# Reading a nanobody's interface with an anti-sigma factor antagonist

The starting design is a nanobody that rests its three CDR loops and a little framework against a largely helical face of its target, an anti-sigma factor antagonist from Bacteroidota.

Target sequence: MKFTHYVEKDVSIVALEGNLLGEADSQPTLEFIQNQIGEGHKHFVLNLSLLKYVNSTGLSVLLTTLSKSRNAGGDLVLVNIPEQLRQLLQITKLIDVFTEYSSDKEGIDKFS

Starting nanobody: EVQLVESGGGLVQAGGSLRLSCVASGITISDHIFAWYRQPPGNERDWVATIFRDLTSYADSVKGRFTVSRDNAKNTLYLQMNSLEPEDTATYYCWDINTKIWGQGTLVTVSS

Every structure and binding effect here comes from computer prediction, with nothing measured. Residues are numbered sequentially along each chain, without an antibody numbering scheme.

The binder's Ile33 (CDR1), Phe52 and Leu55 (CDR2) gather around target Leu63. Binder Thr50 and Ser57 (CDR2) hydrogen-bond to the target backbone at Thr92 and Lys93, while framework Trp47 lies against that lysine. From CDR3, Ile97 meets target Thr92, and Asn98 bonds to target Ser56 and Ser60.

Each variant is made from, and compared with, the working design, meaning the best so far. Mutations always refer to the binder.

## T50V

Thr50 bonds to the backbone of target Thr92 and leans on Leu94. What is the verdict on T50V?

It is predicted to be severely detrimental, with no reliable pose. Valine keeps threonine's shape but lacks its hydroxyl, so the hydrogen bond is probably what matters.

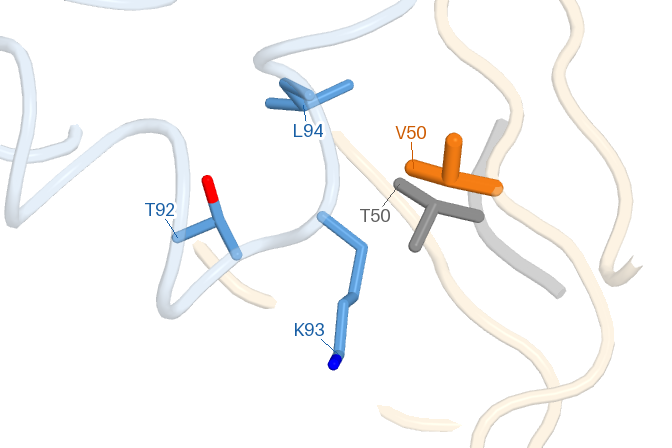
T50V beside target Thr92, Lys93 and Leu94, with the old side chain gray, the new one orange and target residues blue. Dashes in these pictures mark polar contacts in a single prediction; some don't hold up in repeat predictions, and the text doesn't count them.

## F52T

Phe52 covers target Ser60, Leu63 and Thr64. Would dropping F52T from the panel mean missing a better binder?

No, predicted binding declines. Threonine reaches only Leu63, and despite new contacts elsewhere, binder Ser57 loses its backbone bond. A small side chain seems unable to replace the broad ring.

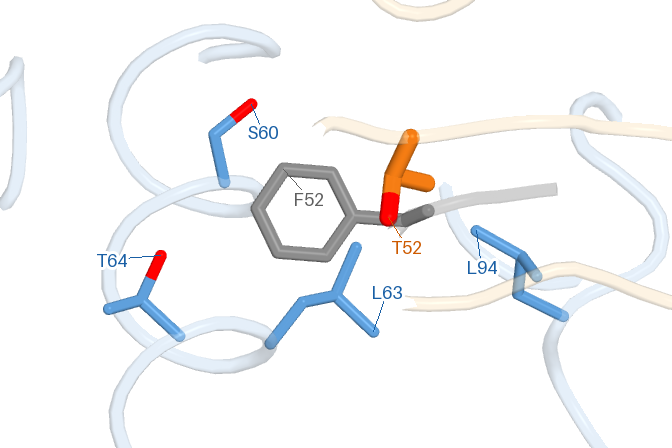
F52T with target Ser60, Leu63, Thr64 and Leu94.

## T50Y/L55R

Thr50 holds the backbone of target Thr92, while Leu55 lies on target Leu63 and Leu66. Would T50Y/L55R lose grip?

Yes, the modelled grip loosens drastically, and no pose is trustworthy. Tyrosine may be too bulky, and arginine brings charge to a greasy patch; either could be responsible.

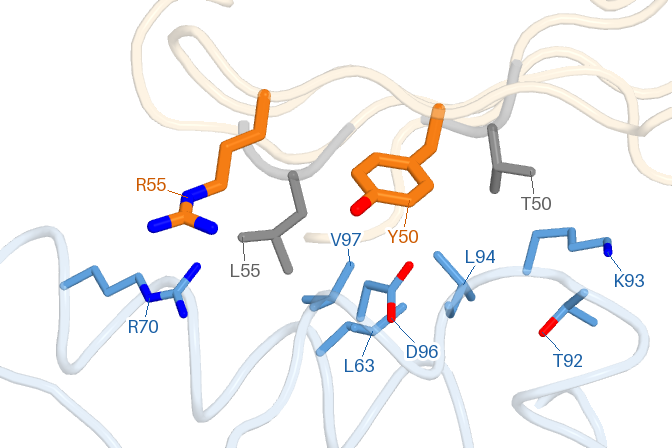
T50Y/L55R amid target residues including Leu63, Arg70, Thr92 and Leu94.

## D54P

Asp54, in CDR2, only grazes target Ser67 and Asn71. Is D54P likely to gain or lose affinity?

It is predicted to lose affinity. Proline still grazes Ser67, and binder Arg53 gains a bond to target Thr64. These contacts don't explain the loss; proline may strain the loop.

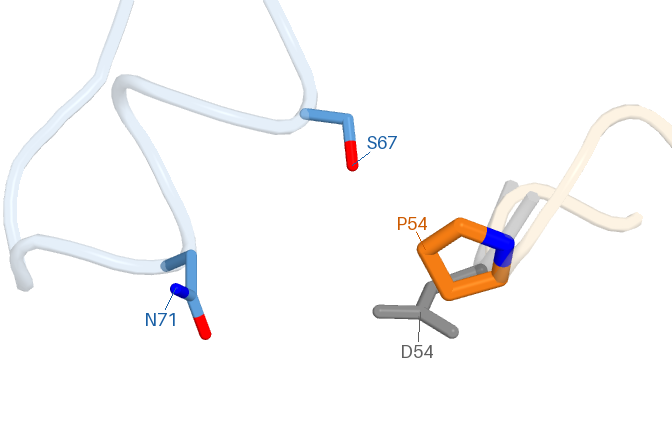
D54P near target Ser67 and Asn71.

## D54N/N98S

Asp54 skims target Ser67 and Asn71, whereas Asn98 bonds to target Ser60 and the Ser56 backbone. How should we judge D54N/N98S?

As neutral, by prediction, so the working design stays. Asn54 bonds to both Ser67 and Asn71, while Ser98 makes no lasting contact. Gain and loss may cancel, or both may matter little.

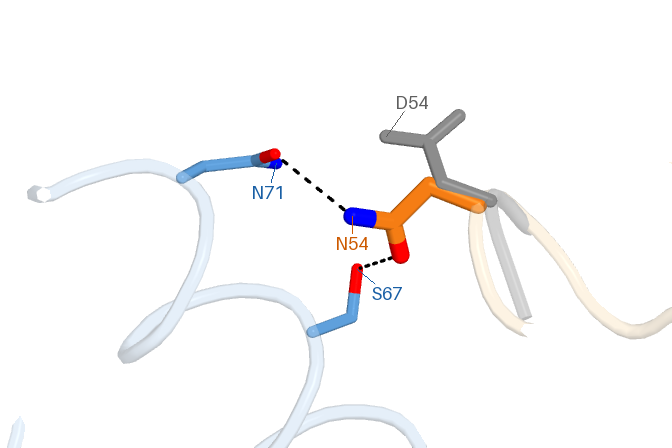
D54N with target Ser67 and Asn71.

## I33Y

Ile33 sits against target Leu59 and Leu63. If we skip I33Y, do we overlook a stronger binder?

No, binding is expected to weaken. Tyrosine touches more of the target and bonds to its backbone at Ser56 and Ser60, but binder Asn98 loses its Ser60 bond. The ring may crowd its neighbors: more contacts need not mean a better fit.

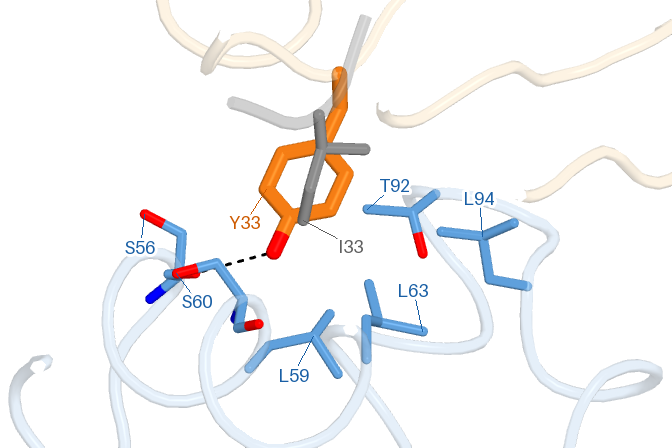
I33Y among target Ser56, Leu59, Ser60, Leu63, Thr92 and Leu94.

## I33G/N98Q

Ile33 rests on target Leu59 and Leu63, and Asn98 bonds to target Ser56 and Ser60. Would I33G/N98Q hold on less tightly?

Yes, its computed hold slackens. Glycine makes no stable contact and glutamine only brushes the serines, though binder Arg53 now rests on target Thr64 and Ser67. Uncovering the leucines is a plausible cause, but the mutations cannot be separated.

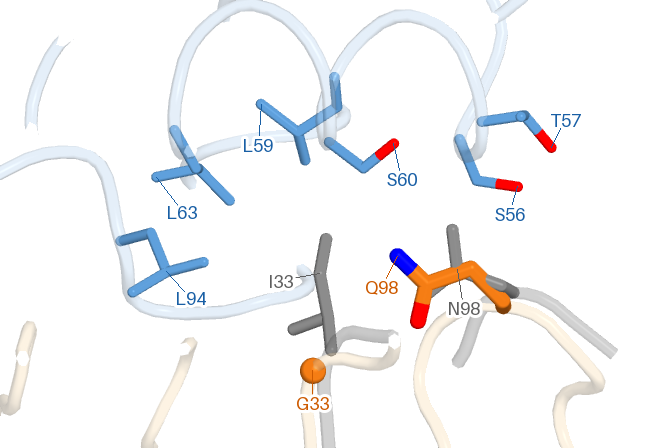
I33G/N98Q with target residues including Ser56, Leu59, Ser60 and Leu63.

## R53K/L55I

Arg53, in CDR2, hardly reaches target Thr64 and Ser67; Leu55 contacts target Leu63 and Leu66. Should R53K/L55I gain or lose affinity?

A gain is predicted, and this becomes the working design. Lys53 stays marginal, while Ile55 keeps both leucines and adds target Val97. Isoleucine's branching may suit this hydrophobic patch, though neither mutation is tested alone.

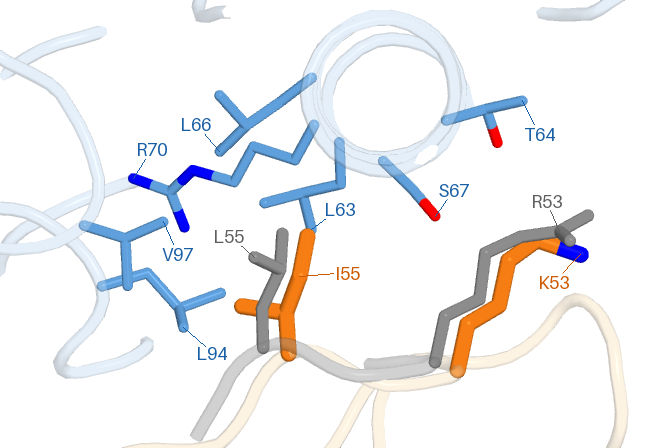
R53K/L55I with target residues including Leu63, Thr64, Leu66 and Val97.

## T50A/I97N

Thr50 bonds to the backbone of target Thr92, and Ile97 presses on the same residue. What is the call on T50A/I97N?

Strongly detrimental, in the prediction. Both replacements merely skim the target, and binder Asn98 loses its bond to target Ser60. The missing hydroxyl echoes T50V, although Asn97 may share the blame.

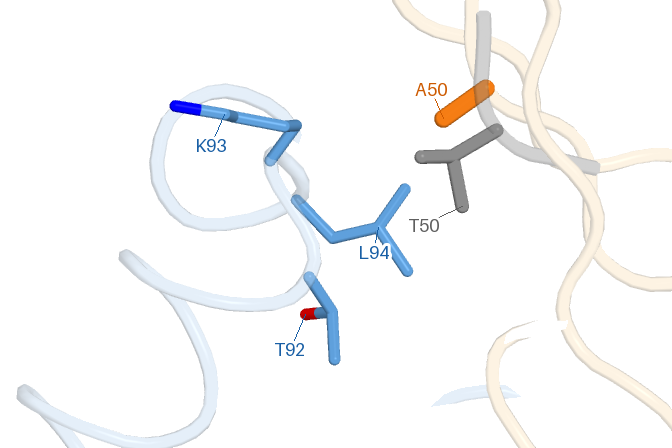
T50A beside target Thr92, Lys93 and Leu94.

## I97H

Ile97 touches only target Thr92. Would leaving out I97H cost us a better binder?

Yes, it is predicted to bind better and joins R53K/L55I in the working design. His97 lies on target Ile91 as well as Thr92, and its backbone bonds to target Ser56. The backbone of binder Asp31 also bonds to target Ser60. The flat ring probably covers this spot more fully.

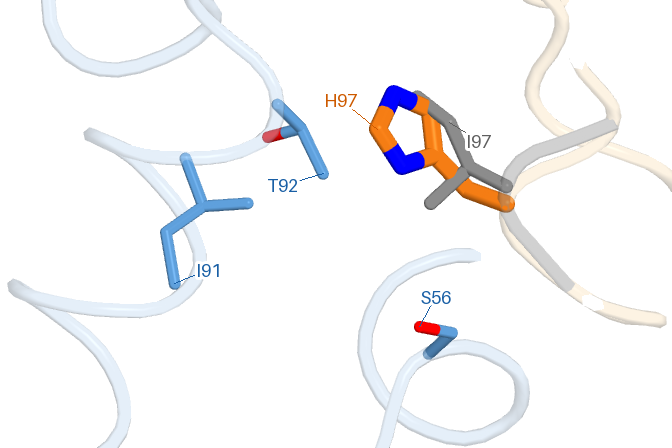
I97H with target Ser56, Ile91 and Thr92.

## T50L/N98D

Thr50 bonds to the backbone of target Thr92, and Asn98 now bonds only to target Ser60. Does T50L/N98D loosen the grip?

Yes, sharply in the model, which finds no convincing pose. Leucine cannot supply threonine's hydrogen bond, which could be reason enough; the effect of aspartate's charge is unknown.

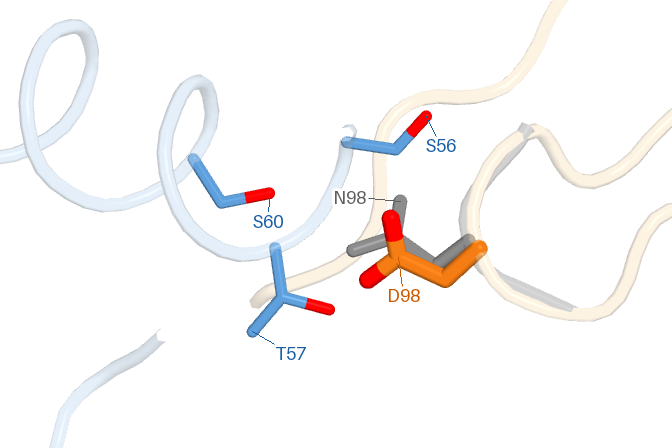
N98D, laid onto the earlier design's pose, near target Ser56, Thr57 and Ser60.

## I33P/D54E

Ile33 contacts target Leu59 and Leu63, and Asp54 now bonds to target Ser67. Which way does affinity go with I33P/D54E?

Steeply down, by prediction, with no dependable pose. Proline may distort the backbone at a central contact, and the longer glutamate may miss Ser67.

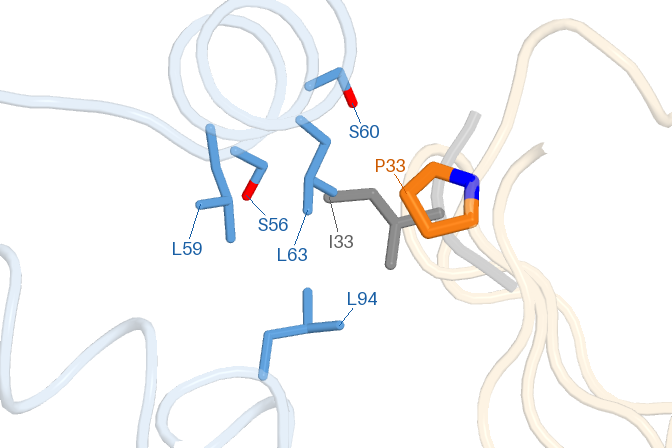
I33P among target Ser56, Leu59, Ser60, Leu63 and Leu94.

## S30E/N98L

Ser30, in CDR1, has no lasting target contact, and Asn98 bonds to target Ser60. What is your verdict on S30E/N98L?

It is predicted to be beneficial, and both mutations enter the working design. Glu30 makes no persistent contact, Leu98 just brushes target Ser56, Thr57 and Ser60, and binder Ile55 adds target Ser67. The contacts offer little explanation, but Asn98's bond appears dispensable.

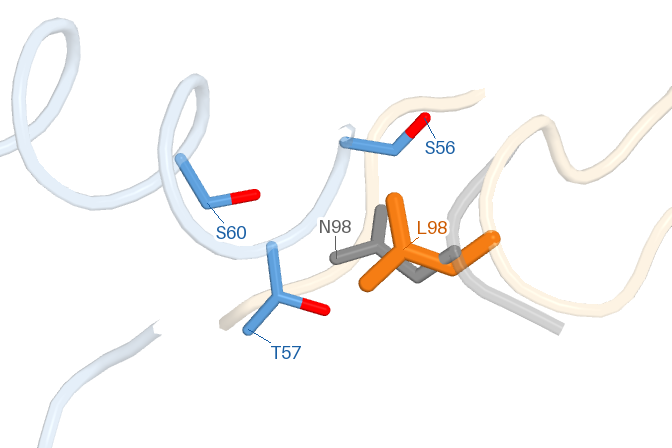
N98L near target Ser56, Thr57 and Ser60.

## H97F

His97 lies on target Ile91 and Thr92. Would discarding H97F throw away an improvement?

No, predicted binding is about the same, and histidine stays. Phenylalanine keeps both contacts, although binder Ile33 loses a contact it had acquired with target Thr92. Ring shape seems to matter more than histidine's nitrogens.

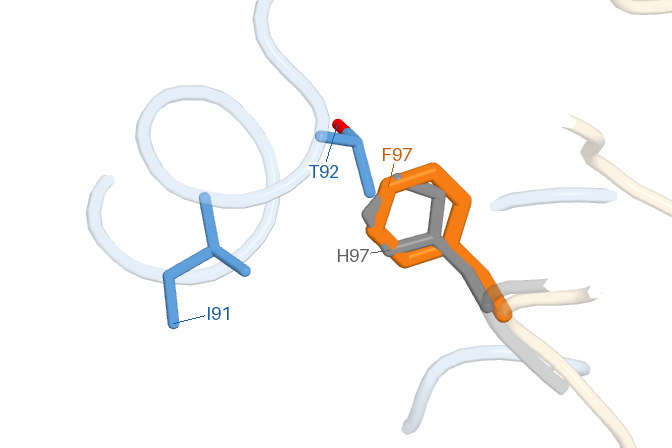
H97F against target Ile91 and Thr92.

## F52L/K53P

Phe52 spans target Ser60, Leu63 and Thr64, and Lys53 now rests on Thr64 too. Would the grip slip with F52L/K53P?

Yes, the predicted loss is large, and no credible pose emerges. Leucine offers less surface than the ring, and proline may bend CDR2 out of place.

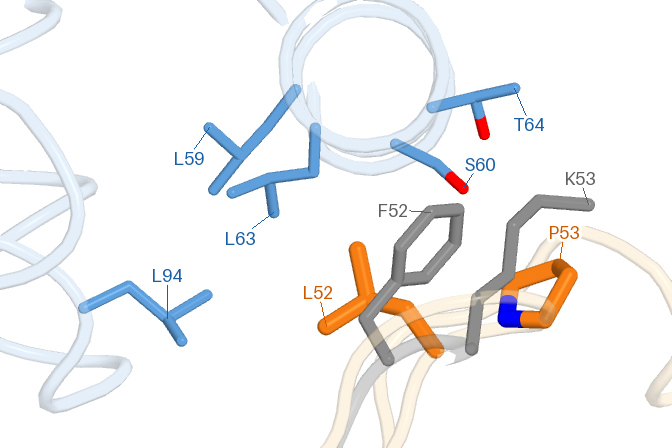
F52L/K53P with target residues including Ser60, Leu63 and Thr64.

## T50D/F52L

Thr50 meets target Thr92 and Leu94, while Phe52 covers target Ser60, Leu63 and Thr64. Is T50D/F52L likely to raise or lower affinity?

It is expected to lower it greatly, and the pose is uncertain. Aspartate would put a charge beside Leu94 and cannot normally donate a hydrogen bond. The lost ring may compound this.

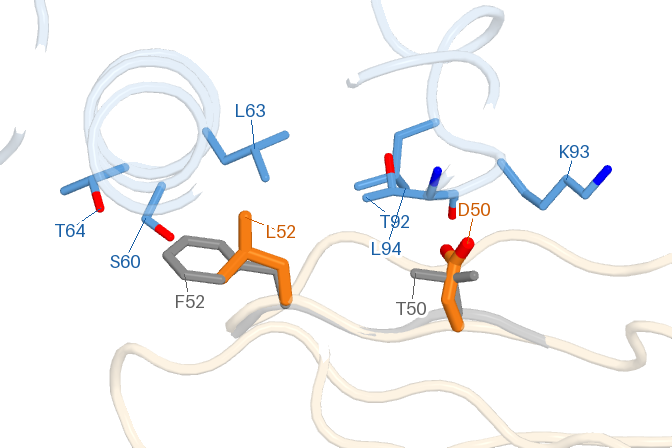
T50D/F52L, laid onto the earlier design's pose, with target residues including Leu63, Thr92 and Leu94.

## F52S

Phe52 lies across target Ser60, Leu63 and Thr64. How does F52S fare?

It is predicted to be detrimental. Serine scarcely reaches Ser60 and Leu63, and a new bond from binder Asp54 to target Asn71 does not compensate. As with threonine, the likely cost is lost packing.

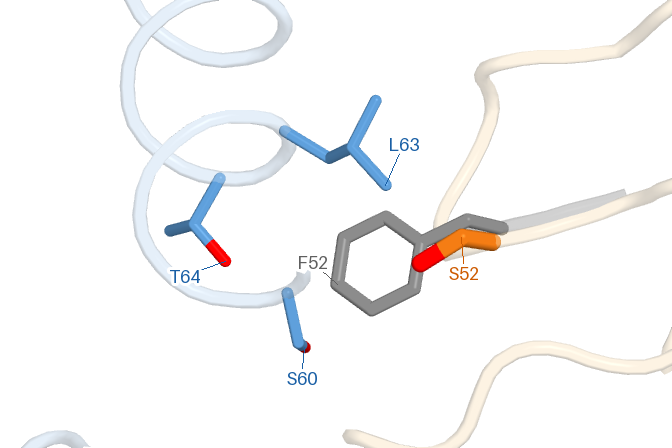
F52S with target Ser60, Leu63 and Thr64.

## What this target wants

The best design overall is S30E/R53K/L55I/I97H/N98L. It has a confidently modelled interface and is predicted to bind far better than the start.

Final nanobody: EVQLVESGGGLVQAGGSLRLSCVASGITIEDHIFAWYRQPPGNERDWVATIFKDITSYADSVKGRFTVSRDNAKNTLYLQMNSLEPEDTATYYCWDHLTKIWGQGTLVTVSS

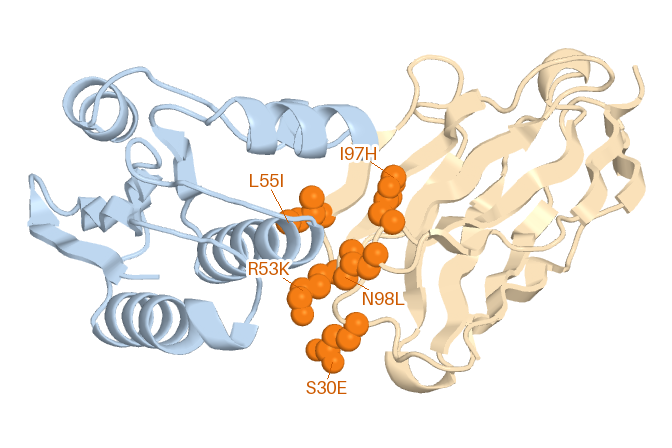
The final complex, with the target pale blue, the binder pale orange and side chains that differ from the start as orange spheres.

The predictions favor hydrophobic cover around target Leu63: binder Ile33, the broad ring of Phe52, and Ile55 reaching toward target Leu66 and Val97. Binder Thr50 supplies a small hydroxyl-bearing side chain for the backbone of target Thr92, and every variant lacking it does far worse. At binder position 97, a histidine or phenylalanine ring suits target Ile91 and Thr92. Binder Trp47 and Ser57 meet target Lys93 but are never varied.

The edges look more tolerant. Binder position 54 accepts aspartate or, in one paired variant, asparagine near target Ser67, and position 98 needs no hydrogen bond. Binder Asp31 ends up close to the like-charged target Glu23, a possible liability left untested.

The predictions argue against replacing binder Thr50, shrinking Phe52 or enlarging Ile33 to tyrosine. They also disfavor glycine at 33 and proline at 33, 53 or 54, although of these only D54P is tried alone.